User: The target is the hemin receptor from Alphaproteobacteria.

Target sequence: MLNMYSEWRRQLPYLVHTNRELGLMLRGTKPLAYFSDFVGHEPDICIRYWRMFDRHVAEGRFIRRELIEACPGAPQLEYRMLFYTLPGSEWRVDAMLALLGESGAWSDDRERRFGELLGYESWQIDYWLTHGRSLADA

Starting minibinder: MLTKEELAKKLIEYIQWKGFKGLDFLESLAAYILFAIMKELGLKISAEELKIYKKIAKEIVEIVLAELFKTSKELLEKVKEYLSKL

Predicted structure:
């Protein structure tokens, strides 16, 4: 079995939140997790993972928000945006929706704002924006 | 309608140049990028095409993450090799 996640994250001086969202939120260091998929096309592993979050919603530790959008050009398809927040961090959902709704290409500014809303530290975002782009250009 | 190669180019562009390293769960990342591409280009996709595109998007995301920071041309060649085996 290929351990791509471990190898990939070892290229960064910090752990990415991918696949670690639940634990980070339970420790209080991640205020928002954002997931998305096409309605009715979710892999079983995603459904099982989200059910773990839903247990904590029922216990009052997380707050769940959901937005469903029709897909442009394919109105029979729906896209689910699923948010879990810590209590007091619900404003981050509105901010994320505003960010995702902005027109134009994705930019370093939008990537920074995205990372901030997800609870990455400024130096982690700085490192990614500086070294990720530099490596891509090499 | 997007060809598999055109889809691959957009996926690589989104991952490499647009910096989606902070996104959640790998399956969600592939779906999110595909949805962003659909919105940007106004693509019309059937439910059957979506199954194909999601599979391709996930595999390309895995290739890109395994080859992290390679040039878009090099990544596209790796993706073309993958697509030739479908």
């Amino acid at each position: 079995m290929l351990n791509m996640y471990s190898e990939w994250r070892r290229q960064l001086p910090y752990l990415v939140h991918t696949n670690r969202e639940l634990g980070l939120m339970l420790r209080g260091t991640k205020p928002l997790a954002y997931f998305s998929d096409f309605v009715g096309h979710e892999p079983d592993i995603c459904i099982r993972y989200w059910r773990m979050f839903d247990r904590h919603v029922a216990e009052g530790r997380f707050i769940r928000r959901e937005l469903i959008e029709a897909c442009p050009g394919a109105p029979q398809l729906e896209y689910r945006m699923l948010f879990y927040t810590l209590p007091g961090s619900e404003w981050r959902v509105d901010a994320m929706l505003a960010l995702l709704g902005e027109s134009g290409a994705w930019s370093d500014d939008r990537e920074r704002r995205f990372g901030e809303l997800l609870g990455y530290e400024s130096w982690q975002i700085d490192y990614w924006l500086t070294h990720g782009r530099s490596l891509a250009d090499a | 309608m997007l060809t598999k190669e055109e889809l691959a180019k957009k996926l690589i562009e989104y991952i490499q140049w647009k910096g989606f390293k902070g996104l959640d769960f790998l399956e969600s990342l592939a779906a999110y990028i595909l949805f962003a591409i659909m919105k940007e280009l106004g693509l019309k996709i059937s439910a059957e095409e979506l199954k194909i595109y999601k599979k391709i998007a996930k595999e390309i995301v895995e290739i890109v993450l395994a080859e992290l920071f390679k040039t878009s041309k090099e990544l596209l060649e790796k993706v073309k090799e993958y697509l030739s085996k479908l």

Every structure and binding outcome here is predicted from a modelled interface, not measured. What do Phe35Leu and Met38Tyr in the binder do?

Expert: The modelled interaction gets much weaker. In the starting binder, both second-helix residues rest against target Phe38 and Cys71, and Phe35 also meets target Tyr79. The mutant has no reliable pose, but shrinking one side chain while enlarging its neighbour may spoil their shared fit. The start remains the working design.

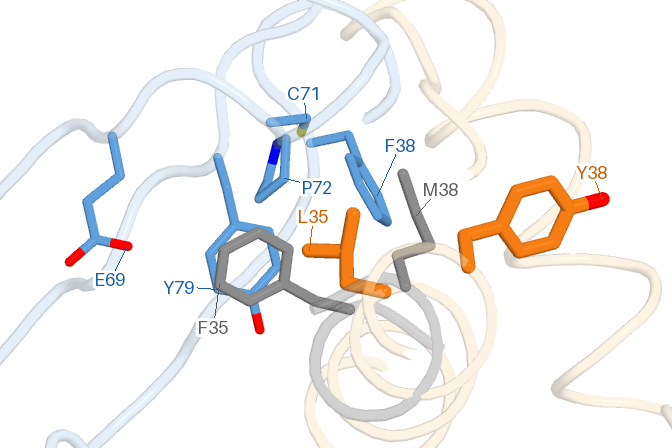
Phe35Leu and Met38Tyr are overlaid on the earlier pose near target Phe38 and Cys71, with old side chains gray, new ones orange and target residues blue. In every panel, a dashed line is a polar contact in that particular model; only those that persist from model to model count as bonds in the text.

User: What about Leu34Lys with Leu50Lys?

Expert: They greatly weaken the predicted interaction and are dropped. Both leucines lie against target Phe38, and Leu50, in the binder's third helix, also reaches target His41 and Leu77. The mutant cannot be placed confidently; charged lysines probably suit this largely hydrophobic patch poorly.

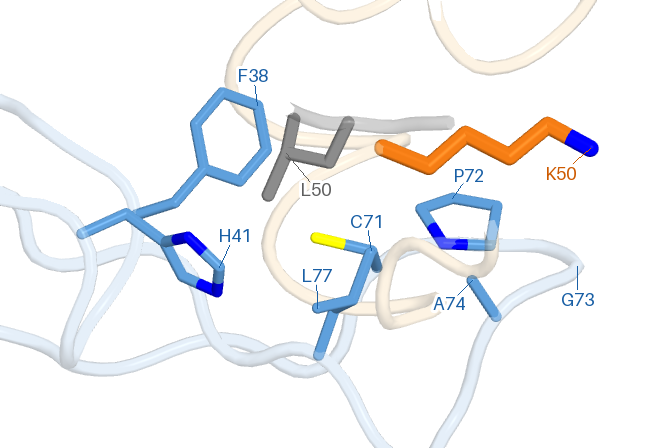
Leu50Lys is overlaid on the earlier pose near target Phe38, His41 and Leu77.

User: And Lys18Ile with Leu68Ile?

Expert: The modelled interaction is essentially unchanged, so neither is kept. First-helix Lys18 touches target Trp106 and makes a backbone hydrogen bond to it, whereas isoleucine only grazes it. Binder Trp17 gains such a bond, perhaps compensating. At loop position 68, either side chain meets target Trp8.

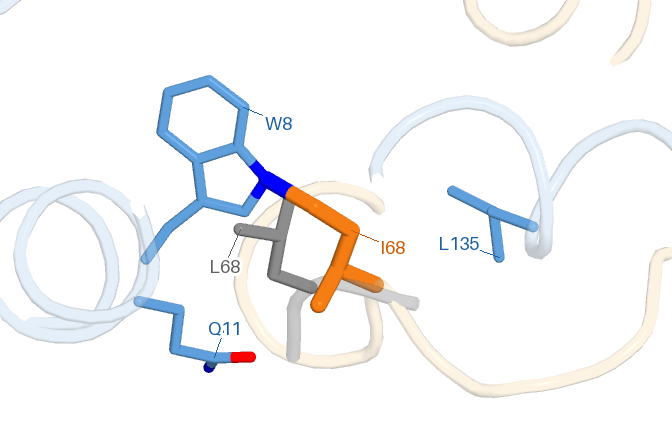
Leu68Ile appears beside target Trp8, Gln11 and Leu135.

User: How do Lys21Ser and Gly22Pro fare?

Expert: The modelled interaction gets much stronger, and this mutant becomes the working design. In the loop after the first helix, position 21 moves from target Trp128 to target Phe114, while proline takes over the tryptophan contact where glycine hardly touched anything. Binder Lys39 also gains a salt bridge to target Glu69. Proline may stiffen the loop and offer nonpolar surface, though neither mutation is tested alone.

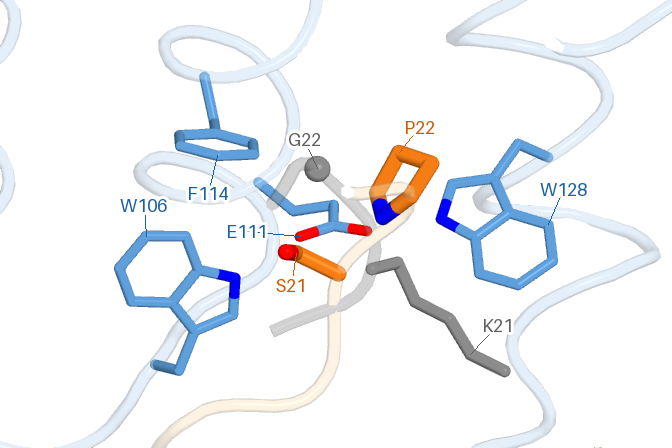
Lys21Ser and Gly22Pro appear near target Phe114 and Trp128, with the old binder overlaid on the new pose.

User: What happens with Leu23Ser and Phe69Lys?

Expert: A much weaker predicted interaction leaves the working design unchanged. Of these loop residues, Leu23 only brushes target Thr18, while Phe69 lies against target Gln11, His131 and Gly132. Losing that aromatic packing may be costly, but the mutant has no dependable pose to confirm it.

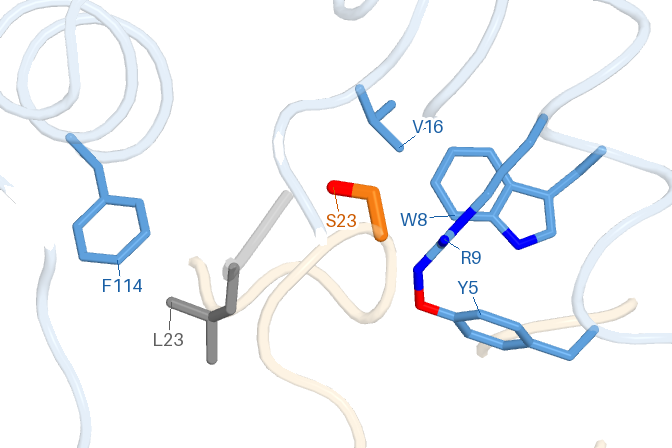
Leu23Ser is overlaid on the earlier pose near target Trp8, Val16 and Phe114.

User: What about Ala31Phe with Met38Leu?

Expert: This pair makes the modelled interaction far weaker and is discarded. On the second helix, Ala31 fits against target Asp37, Phe38 and Tyr79, and Met38 against target Phe38 and Cys71. The mutant's placement is uncertain. A phenyl ring may be too large for the alanine's space, and branched leucine may fit differently from flexible methionine.

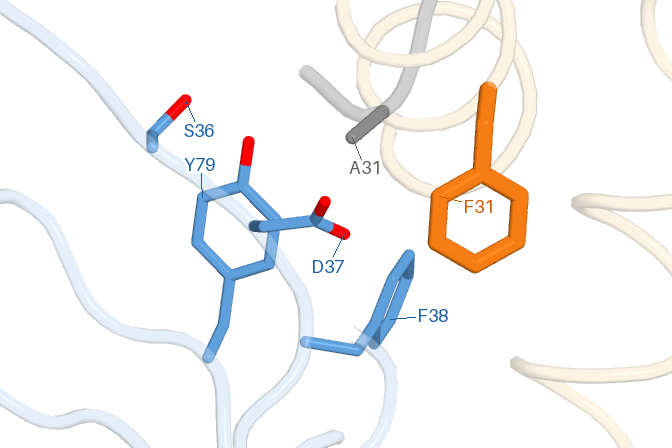
Ala31Phe is overlaid on the earlier pose beside target Asp37, Phe38 and Tyr79.

User: And Trp17Tyr with Phe35Tyr?

Expert: The predicted interaction weakens sharply, so neither carries forward. First-helix Trp17 shares a backbone-to-backbone hydrogen bond with target Trp106, and binder Phe35 sits among target Phe38, Cys71 and Tyr79. An added hydroxyl may be hard to bury there, although no trustworthy pose emerges and either mutation could be responsible.

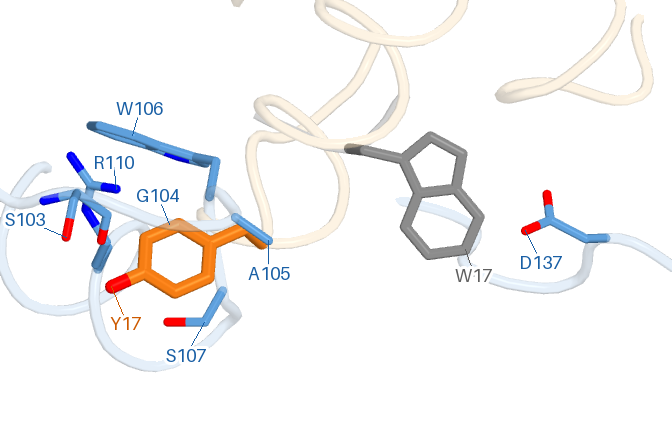
Trp17Tyr is overlaid on the earlier pose near target Gly104 and Trp106.

User: What do Leu26Ala and Glu27His do?

Expert: The modelled interaction gets much weaker, and the working design stays. Early in the second helix, position 26 loses a faint contact with target Tyr5. Histidine keeps the glutamate's contact with target Cys46 and removes a negative charge near target Asp37, while binder Ala31 loses target Tyr79. These modest changes do not explain so large a drop.

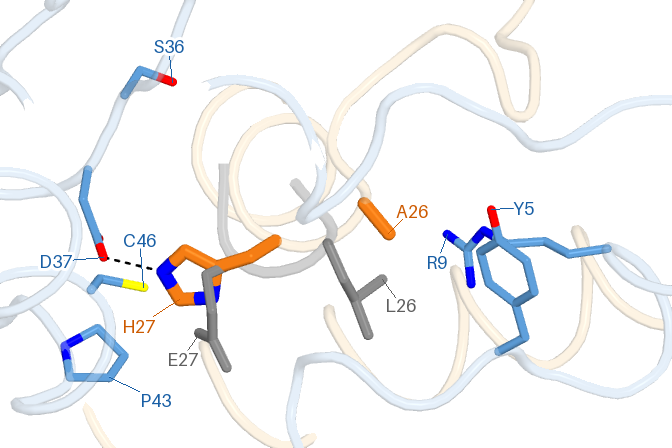
Leu26Ala and Glu27His appear with target Tyr5, Asp37 and Cys46.

User: How does Leu23Ser fare alongside Ala36Lys?

Expert: The modelled interaction gets stronger, and both join the working design. Where leucine skimmed target Thr18, Ser23 nestles against target Phe114, Leu118 and Tyr120, perhaps because a smaller residue lets the loop settle. Second-helix position 36 makes no lasting target contact before or after. Credit cannot be divided, but the result points toward Phe69Lys as the liability in the earlier Leu23Ser mutant.

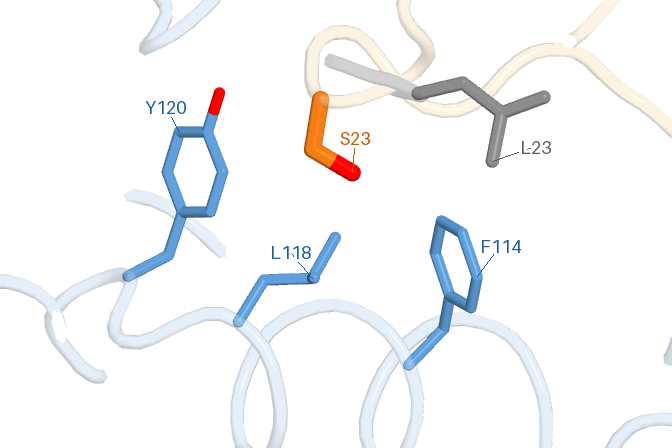
Leu23Ser appears beside target Phe114, Leu118 and Tyr120.

User: What about Ala31Glu with Leu34Lys?

Expert: The predicted interaction becomes far weaker, and both are dropped. These second-helix residues normally cover target Phe38, with Ala31 also against target Asp37. No reliable pose results. Plausibly, the aromatic patch disfavors both charges, and glutamate is crowded and repelled by the aspartate.

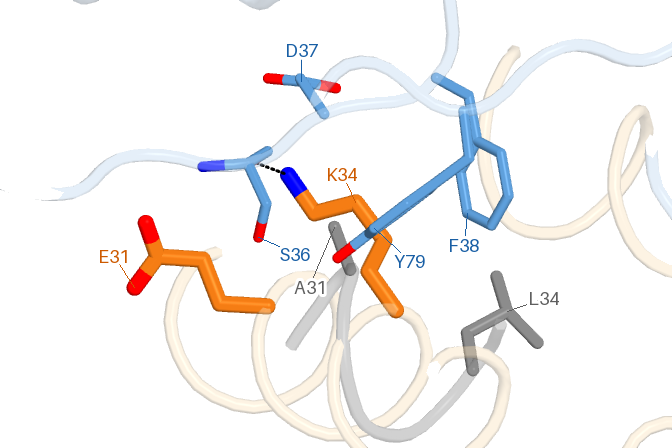
Ala31Glu and Leu34Lys appear near target Asp37, Phe38 and Tyr79.

User: And Phe20Tyr with Phe25Asn?

Expert: Together they strengthen the modelled interaction, giving a new working design. Loop residue Phe20 touches target Trp128 and makes a backbone hydrogen bond to it; tyrosine loses that bond but spans target Trp8, Trp128 and Ala136. Position 25 gives up target Met1, Phe35 and Cys46, with asparagine merely grazing target Thr18 and Glu21. Binder Tyr32 gains a hydrogen bond to the backbone of target Leu100. The gains apparently outweigh the lost packing, though the mutations' separate effects are unknown.

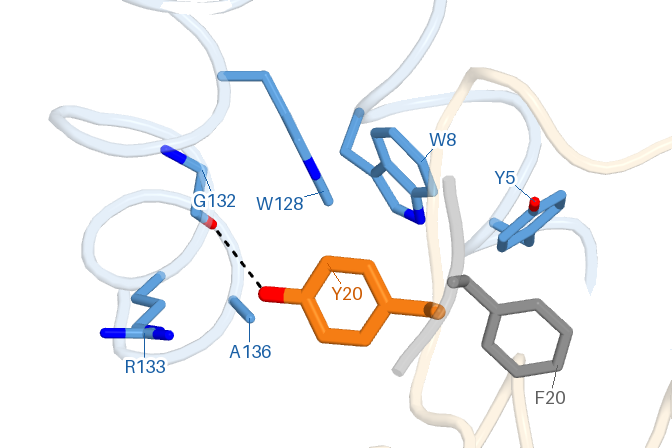
Phe20Tyr appears among target Trp8, Trp128 and Ala136.

User: What happens with Phe35Leu and Leu50Phe?

Expert: The modelled interaction gets weaker, so neither is kept. Leucine at 35 retains target Phe38 and Tyr79 but loses target Glu69 and Cys71. Phenylalanine at 50 meets the same residues as its predecessor. Leucine's shorter reach is a plausible cause, although extra bulk at 50 could contribute.

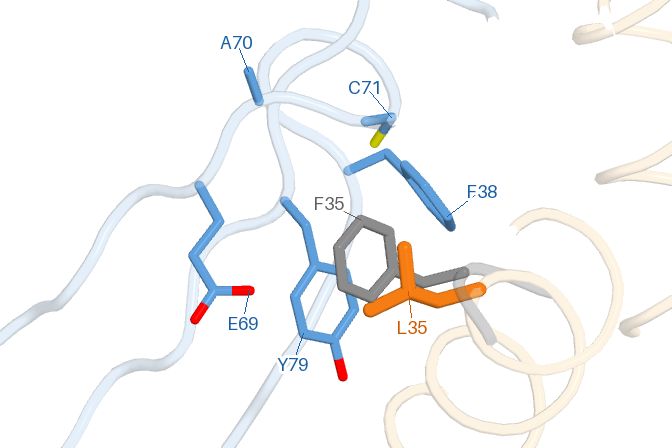
Phe35Leu appears with target Phe38, Glu69, Cys71 and Tyr79.

User: How about Trp17Thr and Tyr20Val?

Expert: They weaken the predicted interaction, and the working design stands. Trp17 lies against target Trp106 and hydrogen-bonds to the backbone of target Gly104, whereas threonine scarcely reaches the tryptophan. Valine keeps target Trp128, adding a backbone hydrogen bond, but loses target Trp8 and Ala136. Small branched residues probably cover this aromatic surface less well.

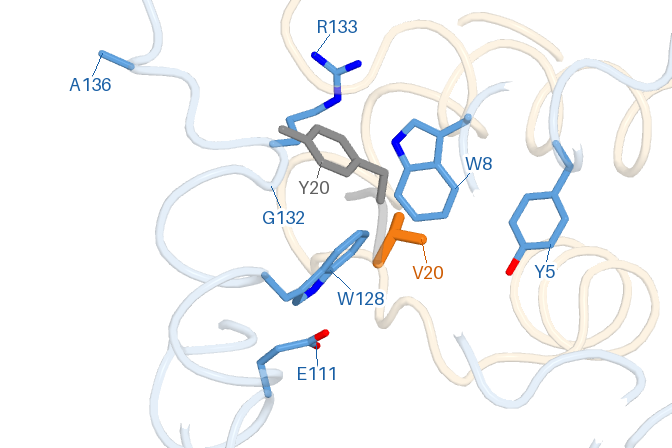
Tyr20Val appears near target Trp8, Trp128 and Ala136.

User: What do Ser21Tyr and Leu26Phe do?

Expert: The modelled interaction comes out much weaker, so both are left behind. Ser21 hydrogen-bonds to target Glu111; tyrosine makes a backbone bond instead and leans on target Trp106 and Phe114. Phe26 engages target Tyr5 and Trp8, where leucine made little contact. However, the binder shifts, and its Ser23 loses target Phe114, suggesting that the added bulk disturbs the overall fit.

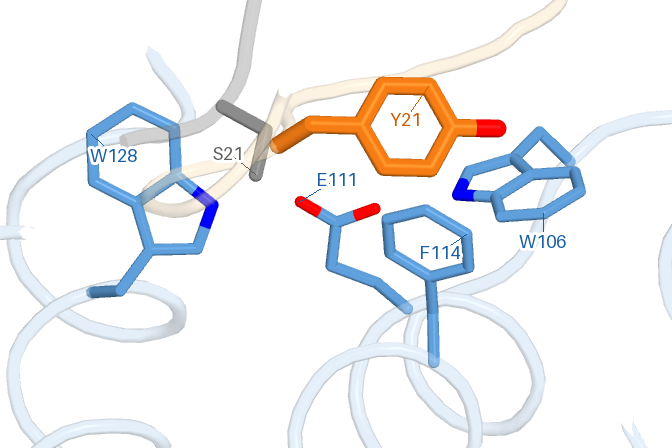
Ser21Tyr appears beside target Trp106, Glu111 and Phe114.

User: And Phe35Leu with Lys39Arg?

Expert: The predicted interaction is much weaker, and the pair is dropped. On the second helix, arginine preserves lysine's salt bridge to target Glu69 and contact with target Pro72. Leu35 again loses target Glu69 and Cys71, and binder Met38 loses that cysteine too. The recurring losses suggest the ring at 35 matters, though contacts do not explain why this pairing suffers more than the one with Leu50Phe.

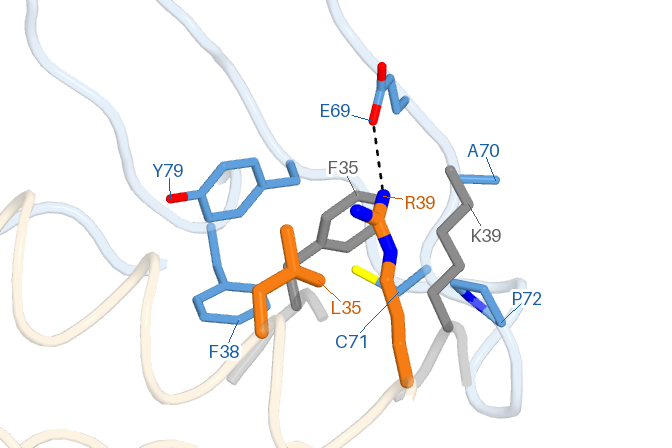
Phe35Leu and Lys39Arg appear with target Phe38, Glu69, Cys71 and Pro72.

User: What about Ser21Thr with Leu68Lys?

Expert: The modelled interaction weakens, leaving the working design in place. Threonine touches target Glu111, Phe114 and Trp128 but lacks serine's hydrogen bond to the glutamate. Lys68 rests on target Trp8, which leucine only brushed. As with tyrosine at 21, binder Ser23 loses target Phe114, so this loop may have little spare room, though the new charge could also matter.

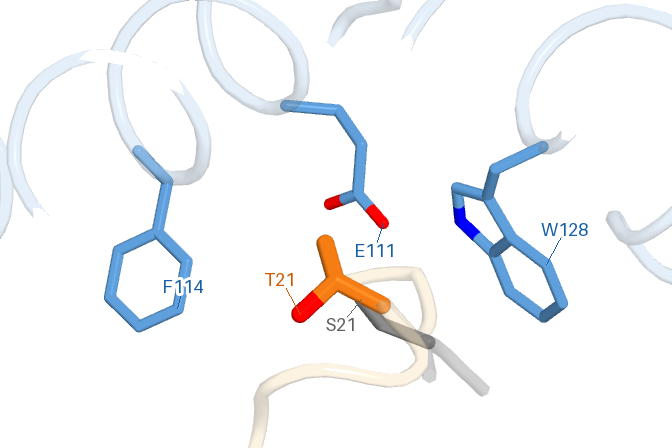
Ser21Thr appears near target Glu111, Phe114 and Trp128.

User: How do Tyr20Thr and Glu59Phe fare?

Expert: They give a weaker predicted interaction and are not retained. Like valine, threonine at 20 keeps target Trp128 but loses target Trp8 and Ala136. Third-helix position 59 has no consistent target contact in either form, making the missing tyrosine ring the likelier explanation.

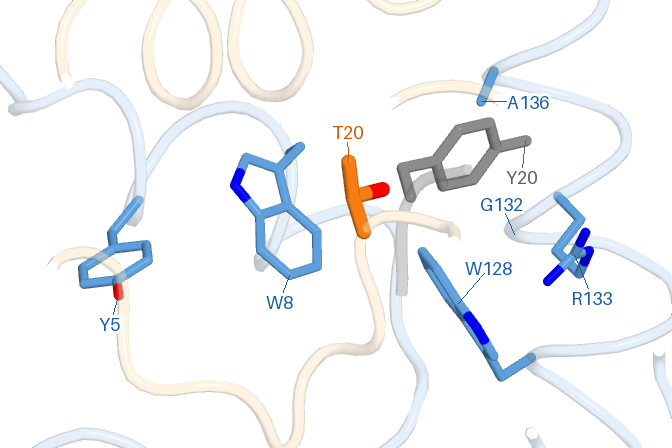
Tyr20Thr appears beside target Trp8, Trp128 and Ala136.

User: Which design ranks highest, and what does this target want from a binder?

Expert: The best carries Phe20Tyr, Lys21Ser, Gly22Pro, Leu23Ser, Phe25Asn and Ala36Lys. Its interface is confidently predicted, and its modelled interaction is much stronger than the start's.

Final sequence: MLTKEELAKKLIEYIQWKGYSPSDNLESLAAYILFKIMKELGLKISAEELKIYKKIAKEIVEIVLAELFKTSKELLEKVKEYLSKL

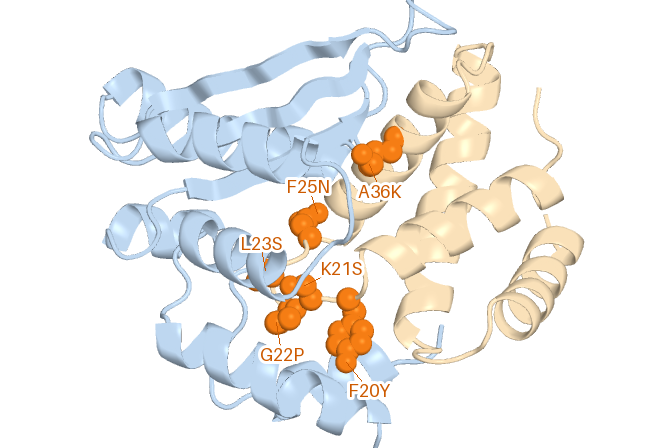
The whole final complex shows the target in pale blue and the binder in pale orange, with side chains that differ from the start as orange spheres.

The predictions favor a hydrophobic face around target Phe38, built from the binder's small Ala31, aromatic Phe35, and nonpolar Leu34, Met38 and Leu50. At its edges, binder Lys39 and Lys54 pair with target Glu69 and Asp37, while binder Tyr32 hydrogen-bonds to the backbone of target Leu100.

Against target Trp8, Trp106, Phe114 and Trp128, they favor large aromatics at binder positions 17 and 20, followed by a compact Ser21, Pro22 and Ser23 loop, whose first serine bonds to target Glu111.

Because the mutations come in pairs, preferences at single positions are inferences. With that limit, the predictions argue against charge at binder positions 31, 34, 50 and 69, extra bulk at 21 or 31, small residues at 20, and leucine or tyrosine in place of phenylalanine at 35.